# Minibinder variants against a phage head-tail adapter protein

The target was a phage head-tail adapter protein from Lactobacillales.

Target sequence: MSLHKTIKNKRIQNAYNDGILGIVERRVKTDEYNTPIPGATYLKLLGTYPIRLQGIHSQDRYEFGSQNVTLERQVRIPLNLHIHSGMTAILNNDESVTYDIVKVFPDFTNNETELLLAKEGGYSDAKI

Starting binder sequence: PRTPDITVEEYNEYEQKFFDKYGVKLLGLFPEYDSDDLIALLKDKDGEQFIMPKEEFMRLLNQ

Co-folded model of the target and the binder:
């Protein structure tokens, strides 16, 4: 079985072999009457992107560490202008662990977007 | 921007079905960086990456 040739996306020229990032939005489940079911949610995919892992920069570890934010991953994806800090992500379609995107850097020189991921709400520090 | 409006389970089903049917791996499903157009990023058996509109991907998946 063969596919007709399509136009190649020249902006996606870098290798992304370290997994898949899913940008997600938590939605409330509804019953047959469109009434929200208390405590019932699901994750809707807003986009799925191939990733390359990279090391977290020392300045970011210092900055976010002073805010009690636990950094977990830094990734690069094909250049993207739709992803913003505050969005939620999953890795490799594993819905059991969600991340907050805490820093976004569009790198037009390398045609990539750099994303810094922190563990979502799973680590509670005393604040006072 | 437009979104795929699918669940994780649906994505995994689409990826597997398309691979079973064409031998082509789905690498991602996302809006293009400078527009609201949704694209599927694919890789053929020779490792060459290419794109198609989401609508064409779905048409091929379902034919």
């Amino acid at each position: 079985m063969s596919l007709h040739k399509t136009i190649k996306n020249k902006r996606i020229q870098n290798a992304y072999n370290d997994g898949i990032l899913g940008i997600v939005e938590r939605r409330v489940k509804t019953d047959e009457y469109n009434t929200p079911i208390p405590g019932a949610t699901y994750l809707k995919l807003l986009g799925t992107y191939p990733i390359r892992l990279q090391g977290i920069h020392s300045q970011d570890r210092y900055e976010f560490g002073s805010q009690n934010v636990t950094l977990e991953r830094q990734v690069r994806i094909p250049l993207n202008l739709h992803i913003h800090s505050g969005m939620t992500a999953i890795l490799n379609n594993d819905e059991s662990v969600t991340y907050d995107i805490v820093k976004v850097f569009p790198d037009f020189t390398n045609n990539e977007t750099e994303l810094l991921l922190a563990k979502e709400g799973g680590y509670s520090d005393a604040k006072i | 921007p437009r979104t795929p409006d699918i669940t994780v389970e649906e994505y995994n089903e689409y990826e597997q079905k398309f691979f079973d049917k064409y031998g082509v791996k789905l690498l991602g499903l996302f809006p293009e960086y400078d527009s609201d157009d949704l694209i599927a990023l694919l890789k053929d058996k020779d490792g060459e990456q290419f794109i198609m509109p989401k609508e064409e991907f779905m048409r091929l998946l379902n034919q």

All structures and binding outcomes here are computed predictions, with no experimental measurements behind them.

## The first strand and its surroundings

The first variant combined P1S, L29K and F30M, and its predicted affinity was lower than that of the starting design, the initial running best. Binder P1 had rested on target H82, L29 had formed a backbone hydrogen bond with target T48, and F30 had packed against target I12 and Y49. The variant could not be placed reliably, and no single edit could be blamed.

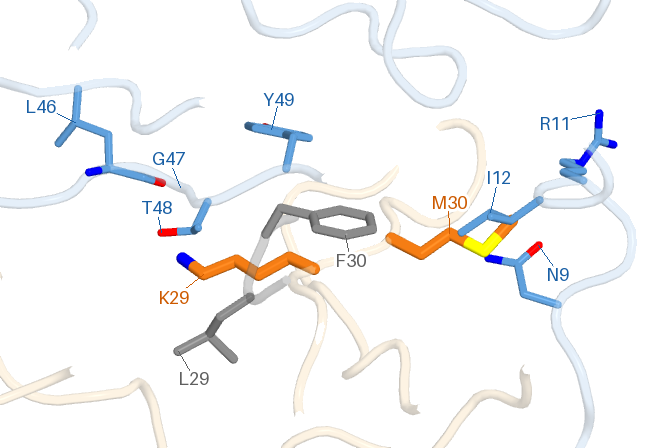
Binder edits F30M and L29K, overlaid on the earlier pose near target I12, T48 and Y49, with old side chains gray, new ones orange and target residues blue. These views use one predicted model apiece and draw its polar contacts as dashes; a bond that most other predictions lack is treated as absent in the text.

E32N, when placed in the running best, left predicted binding about where it was. This binder loop position hydrogen-bonded to target H82 through its backbone both before and after, which probably explains why the side chain's charge was dispensable.

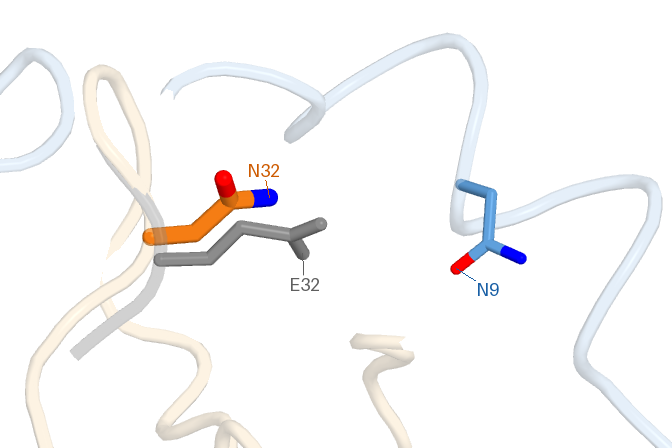
Binder edit E32N, shown with target N9.

Against the running best, G28H was predicted to bind worse. The glycine, in the binder's first strand, had only grazed target T48, and the histidine variant had no dependable bound structure. A bulky side chain may not fit so close to the backbone pairing between the chains.

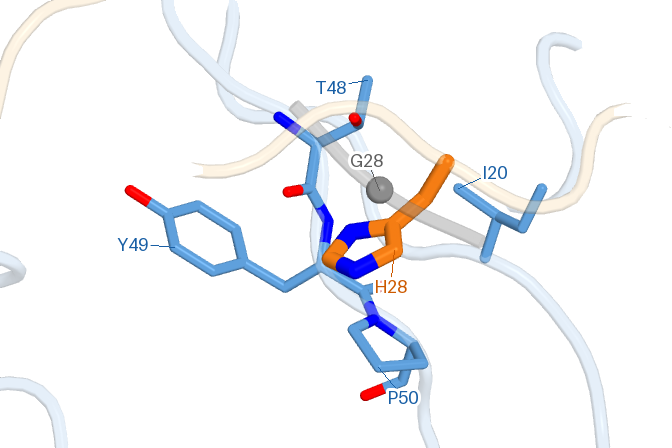
Binder edit G28H near target I20, T48, Y49 and P50.

## The helices and the end of the first strand

The affinity predicted for V8K marked a decline from the running best. V8, in the binder's first helix, had sat against target L45, N93 and E95. With lysine, the binding mode became uncertain, suggesting that this site preferred a nonpolar side chain despite the nearby glutamate.

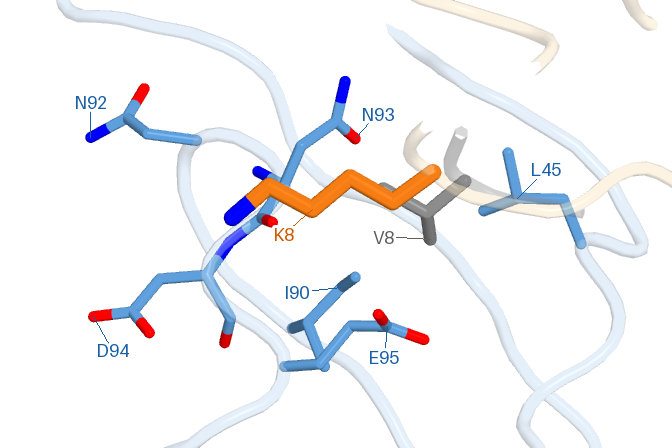
Binder edit V8K, overlaid on the earlier pose near target L45, I90, N93 and E95.

The variant carrying F30V, P31R and E32A was modelled as a weaker binder than the running best. Binder F30 had covered target I12 and Y49, while P31 and the backbone of E32 had engaged target H82. No reliable complex emerged. Losing the aromatic ring was a plausible cause, but its effect could not be separated from the other edits.

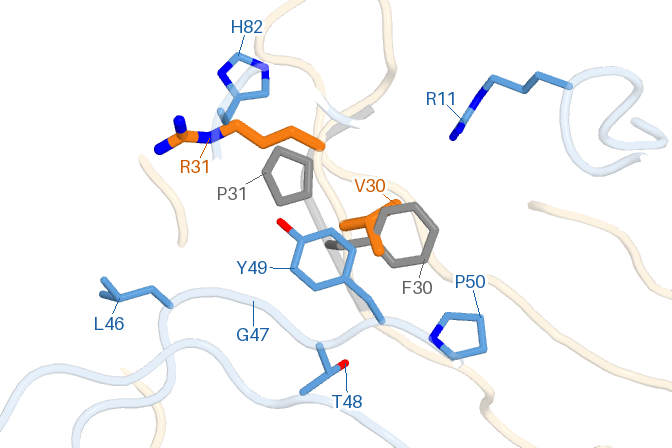
Binder edits F30V and P31R near target Y49, P50 and H82.

With L60Q, predicted affinity was neither clearly raised nor lowered relative to the running best. The leucine, in the binder's second helix, had touched target L3. Glutamine instead lay against target H4 and hydrogen-bonded to its backbone, apparently an even exchange.

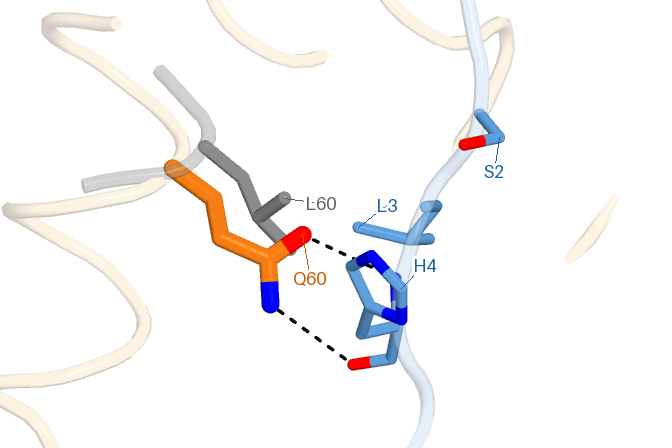
Binder edit L60Q beside target S2, L3 and H4.

Placing P31T in the running best left computed binding essentially unchanged. Threonine, at the end of the binder's first strand, met target H82 as proline had. Contacts of binder I51 with target N9 and binder L60 with target L3 disappeared at no evident cost.

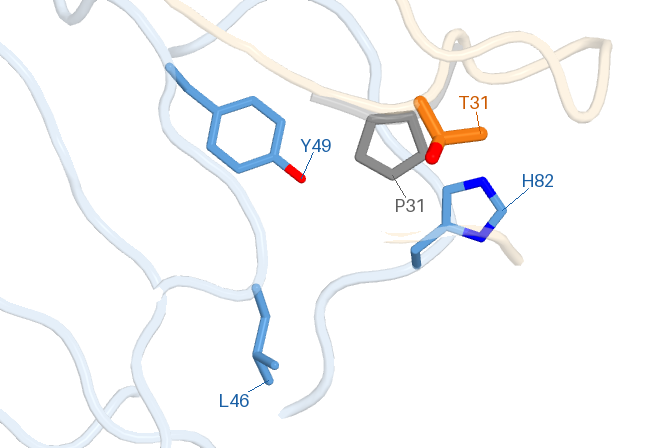
Binder edit P31T near target L46, Y49 and H82.

## The third strand

E48R was predicted to be roughly equivalent to the running best. Binder E48 had formed a salt bridge with target K8, whereas arginine found no lasting partner, and binder F18 also lost touch with target L3. Tolerance of the charge reversal suggested that the bridge contributed little.

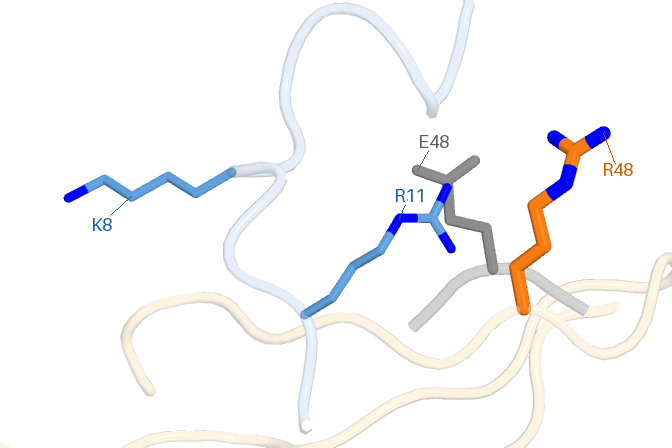
Binder edit E48R near target K8 and R11.

The affinity computed for Q49E showed no real departure from the running best. Binder Q49 had only brushed target I12 and N14, and glutamate did the same while also grazing target K8. Binder F50 lost its contact with target L3. Such a loosely engaged position probably had little to gain or lose from a charge.

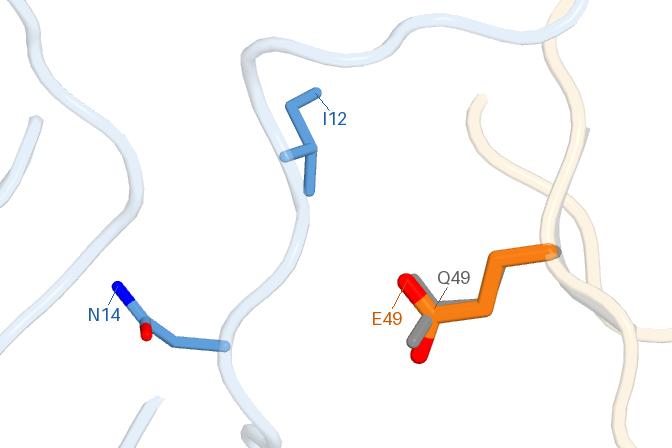
Binder edit Q49E near target I12 and N14.

## The N-terminal loop, first helix and sheet face

The variant combining T3S, V8I and L41F was modelled as a greatly improved binder and became the running best, with all three edits carried forward. In the binder's second strand, F41 kept leucine's contacts with target I12 and P50 and reached target Y16 and P78 as well. Binder I8 added target I90 to valine's partners, while S3 only skimmed target L46, where threonine had packed.

Elsewhere, binder Y11 gained target I20, binder F30 gained target P50, and binder Q49 hydrogen-bonded to the backbone of target Y16. The salt bridge from binder D5 to target K44 and the backbone bond from binder I6 to target L45 were lost. Fuller hydrophobic packing probably outweighed these losses, although this variant isolated none of the edits.

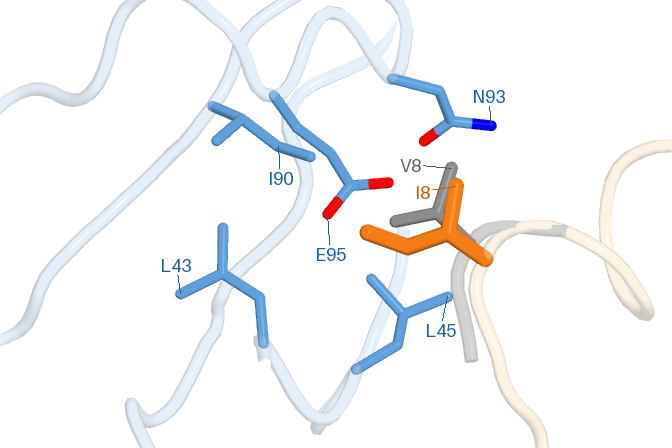
Binder edit V8I among target L43, L45, I90, N93 and E95.

With F41I, predicted affinity fell far below that of the new running best. Isoleucine still touched target I12 and P50 but not Y16 or P78, and binder Y11 and F30 lost their recently gained contacts. New salt bridges to target K8 and R11 apparently could not replace the broad surface of the aromatic ring.

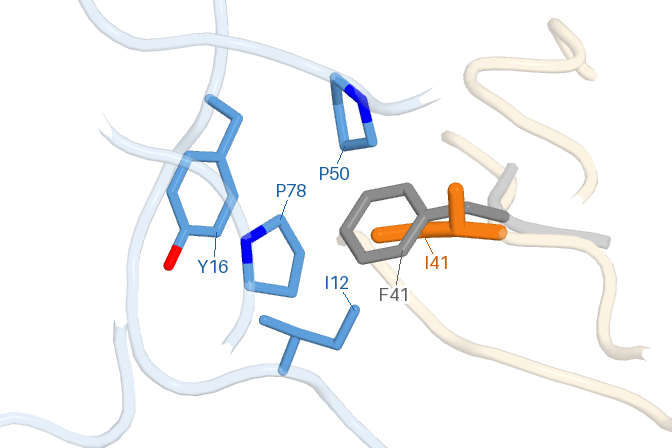
Binder edit F41I facing target I12, Y16, P50 and P78.

Q49L, when placed in the running best, sharply weakened predicted binding. By now binder Q49 lay against target A15 and hydrogen-bonded to target N17 and the Y16 backbone. Leucine, whose side chain cannot make such bonds, touched only target I12. The lost polar contacts were the likely cause, and renewed bonds from the binder's N-terminal loop did not compensate.

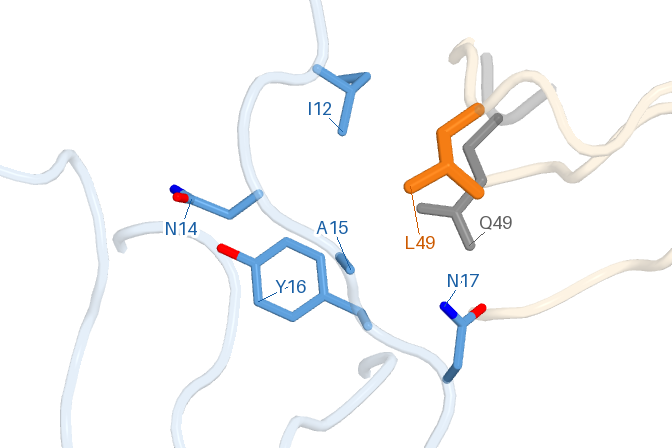
Binder edit Q49L near target I12, A15, Y16 and N17.

Compared with the running best, F41M was predicted to bind far worse. Methionine retained target I12, P50 and P78 but lost Y16, while binder L27 gained contact with target P50. A flexible side chain seemed a poor substitute for a flat, rigid ring, even though both are hydrophobic.

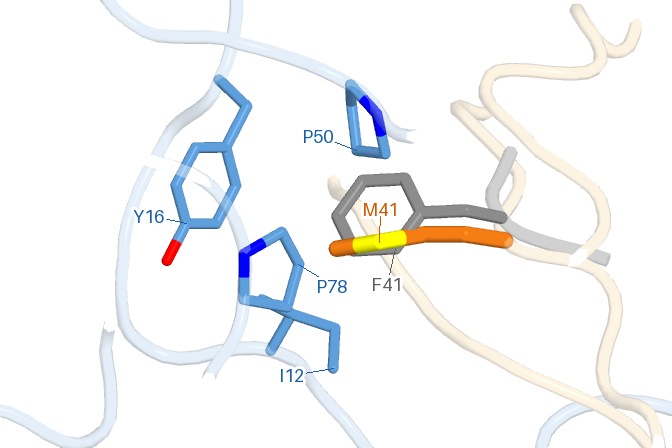
Binder edit F41M facing target I12, Y16, P50 and P78.

## The strand pairing at target T48

The affinity predicted for G28M declined steeply from the running best. Binder G28 had lain just within reach of target T48, Y49 and P50, and the variant could not be positioned with confidence. Together with the histidine result, this suggested little room for a large side chain here.

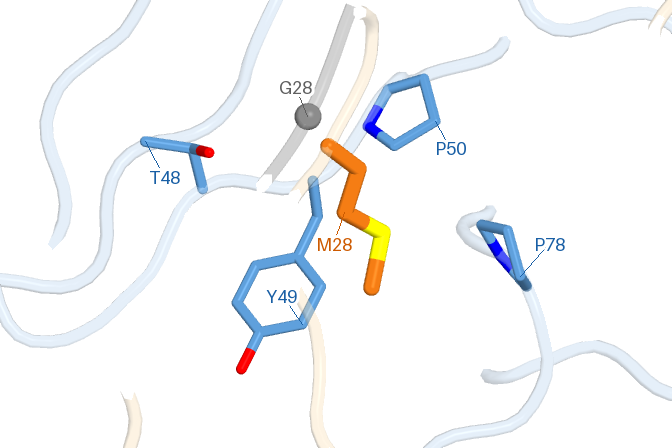
Binder edit G28M near target T48, Y49, P50 and P78.

The variant with Y11I, L29I and F30K was modelled as a much weaker binder than the running best. Binder Y11 had packed against target I20, L45 and T48, L29 had paired with the target T48 backbone, and F30 had covered target T48, Y49 and P50. No trustworthy arrangement remained. Removing both rings and adding a charge may have disrupted this patch, but the individual effects were unresolved.

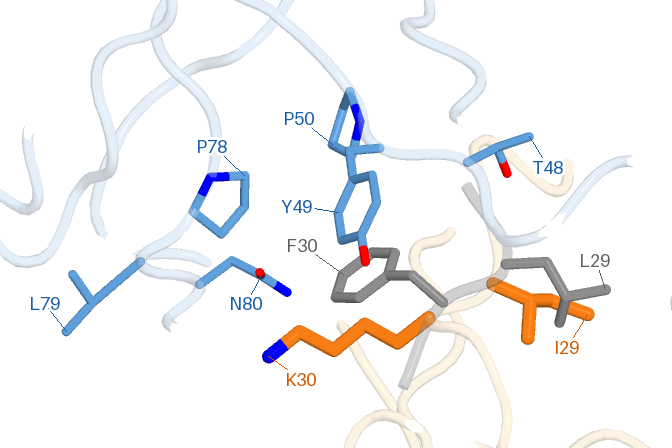
Binder edits F30K and L29I near target T48, Y49, P50 and P78.

## The N-terminal loop beside target L45

With I6M, predicted affinity rose above that of the running best, and the edit was carried forward. Isoleucine had packed against target L45, which methionine only brushed. Binder Y11 gained a hydrogen bond to target T48 while losing target I20, and binder N12 settled against target N93. The local contacts did not explain the gain, which may have come from a small shift of the first helix.

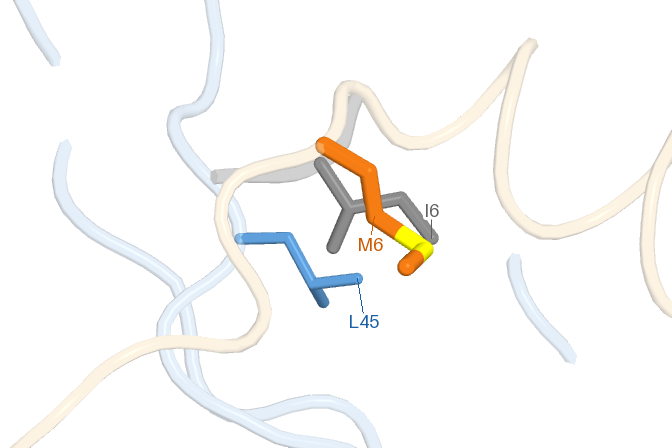
Binder edit I6M beside target L45.

Adding P4V to this new running best left predicted binding about the same. Valine kept target L45 and L46, lost target G47, and formed a backbone hydrogen bond with L46. Binder D5 and M6 also gained backbone bonds to target L45. Losses elsewhere, including the salt bridge from binder D44 to target K5, may have offset the closer pairing.

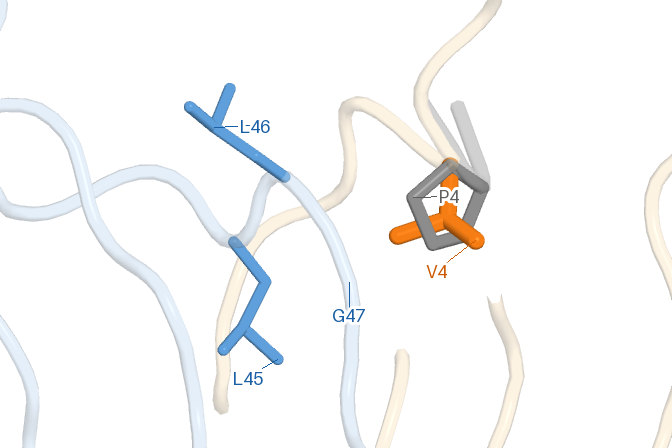
Binder edit P4V along target L45, L46 and G47.

## The surface around target P78

Against the running best, the combination of M6I, F30M and Y33E was predicted to bind far worse. Binder I6 only grazed target K44 and L45, and M30 kept phenylalanine's partners, target Y49, P50 and P78. In the loop after the first strand, binder E33 retained target L79 but lost L81. Undoing I6M probably accounted for part of the decline, and losing the rings or placing a charge beside leucines may have added to it.

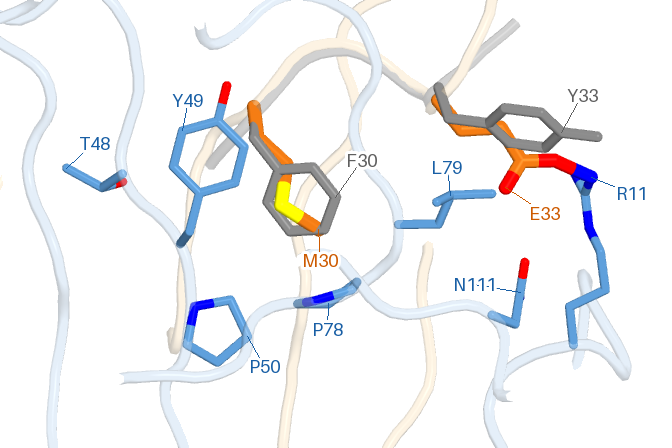
Binder edits Y33E and F30M near target Y49, P50, P78 and L79.

The affinity predicted for F41M, now in the design containing M6, was a decline from the running best. Both side chains touched target I12, P50 and P78, so their partners did not explain the difference. Elsewhere, contacts with target K5 were lost and polar contacts with target R11 and I12 appeared. As before, the ring's shape may have fitted better.

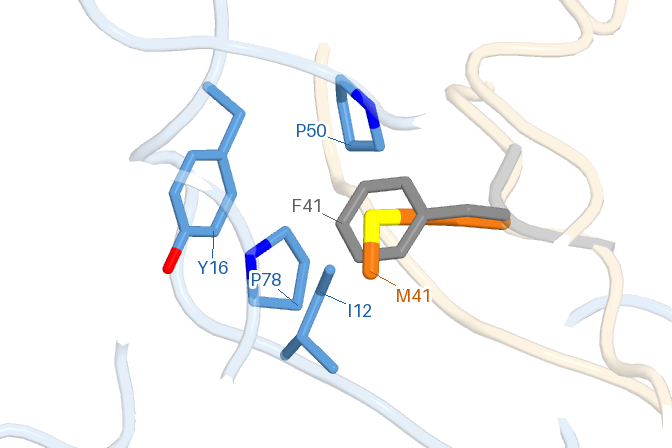
Binder edit F41M, shown with target I12, Y16, P50 and P78.

## The whole interface

The best design overall carried T3S, I6M, V8I and L41F. It was predicted to bind far better than the starting design, and its interface was modelled with confidence.

Final binder sequence: PRSPDMTIEEYNEYEQKFFDKYGVKLLGLFPEYDSDDLIAFLKDKDGEQFIMPKEEFMRLLNQ

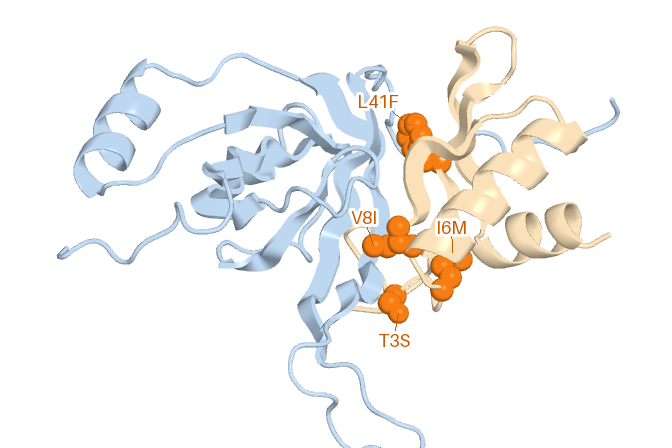
The final complex, with the target pale blue, the binder pale orange and side chains that differ from the start as orange spheres.

The predictions favored a binder whose first strand pairs with target T48 through the L29 backbone, with hydrophobic packing around it. The clearest preferences were phenylalanine at binder position 41, over target I12, P50 and P78, and glycine at binder position 28. Binder position 8 favored a branched nonpolar residue against target L45, and position 49, once engaged, favored a polar side chain able to bond with target Y16 and N17. Methionine was preferred to isoleucine at binder position 6, for unclear reasons. Keeping the binder's aromatic Y11, F30 and Y33 also appeared favorable, although that evidence came only from combined edits.

The predictions argued against bulk at binder position 28, lysine at 8, leucine at 49, and isoleucine or methionine at 41. The single edits tried at binder positions 4, 31, 32, 48 and 60 made little difference, and extra peripheral salt bridges did not make up for poorer packing around target P50 and P78.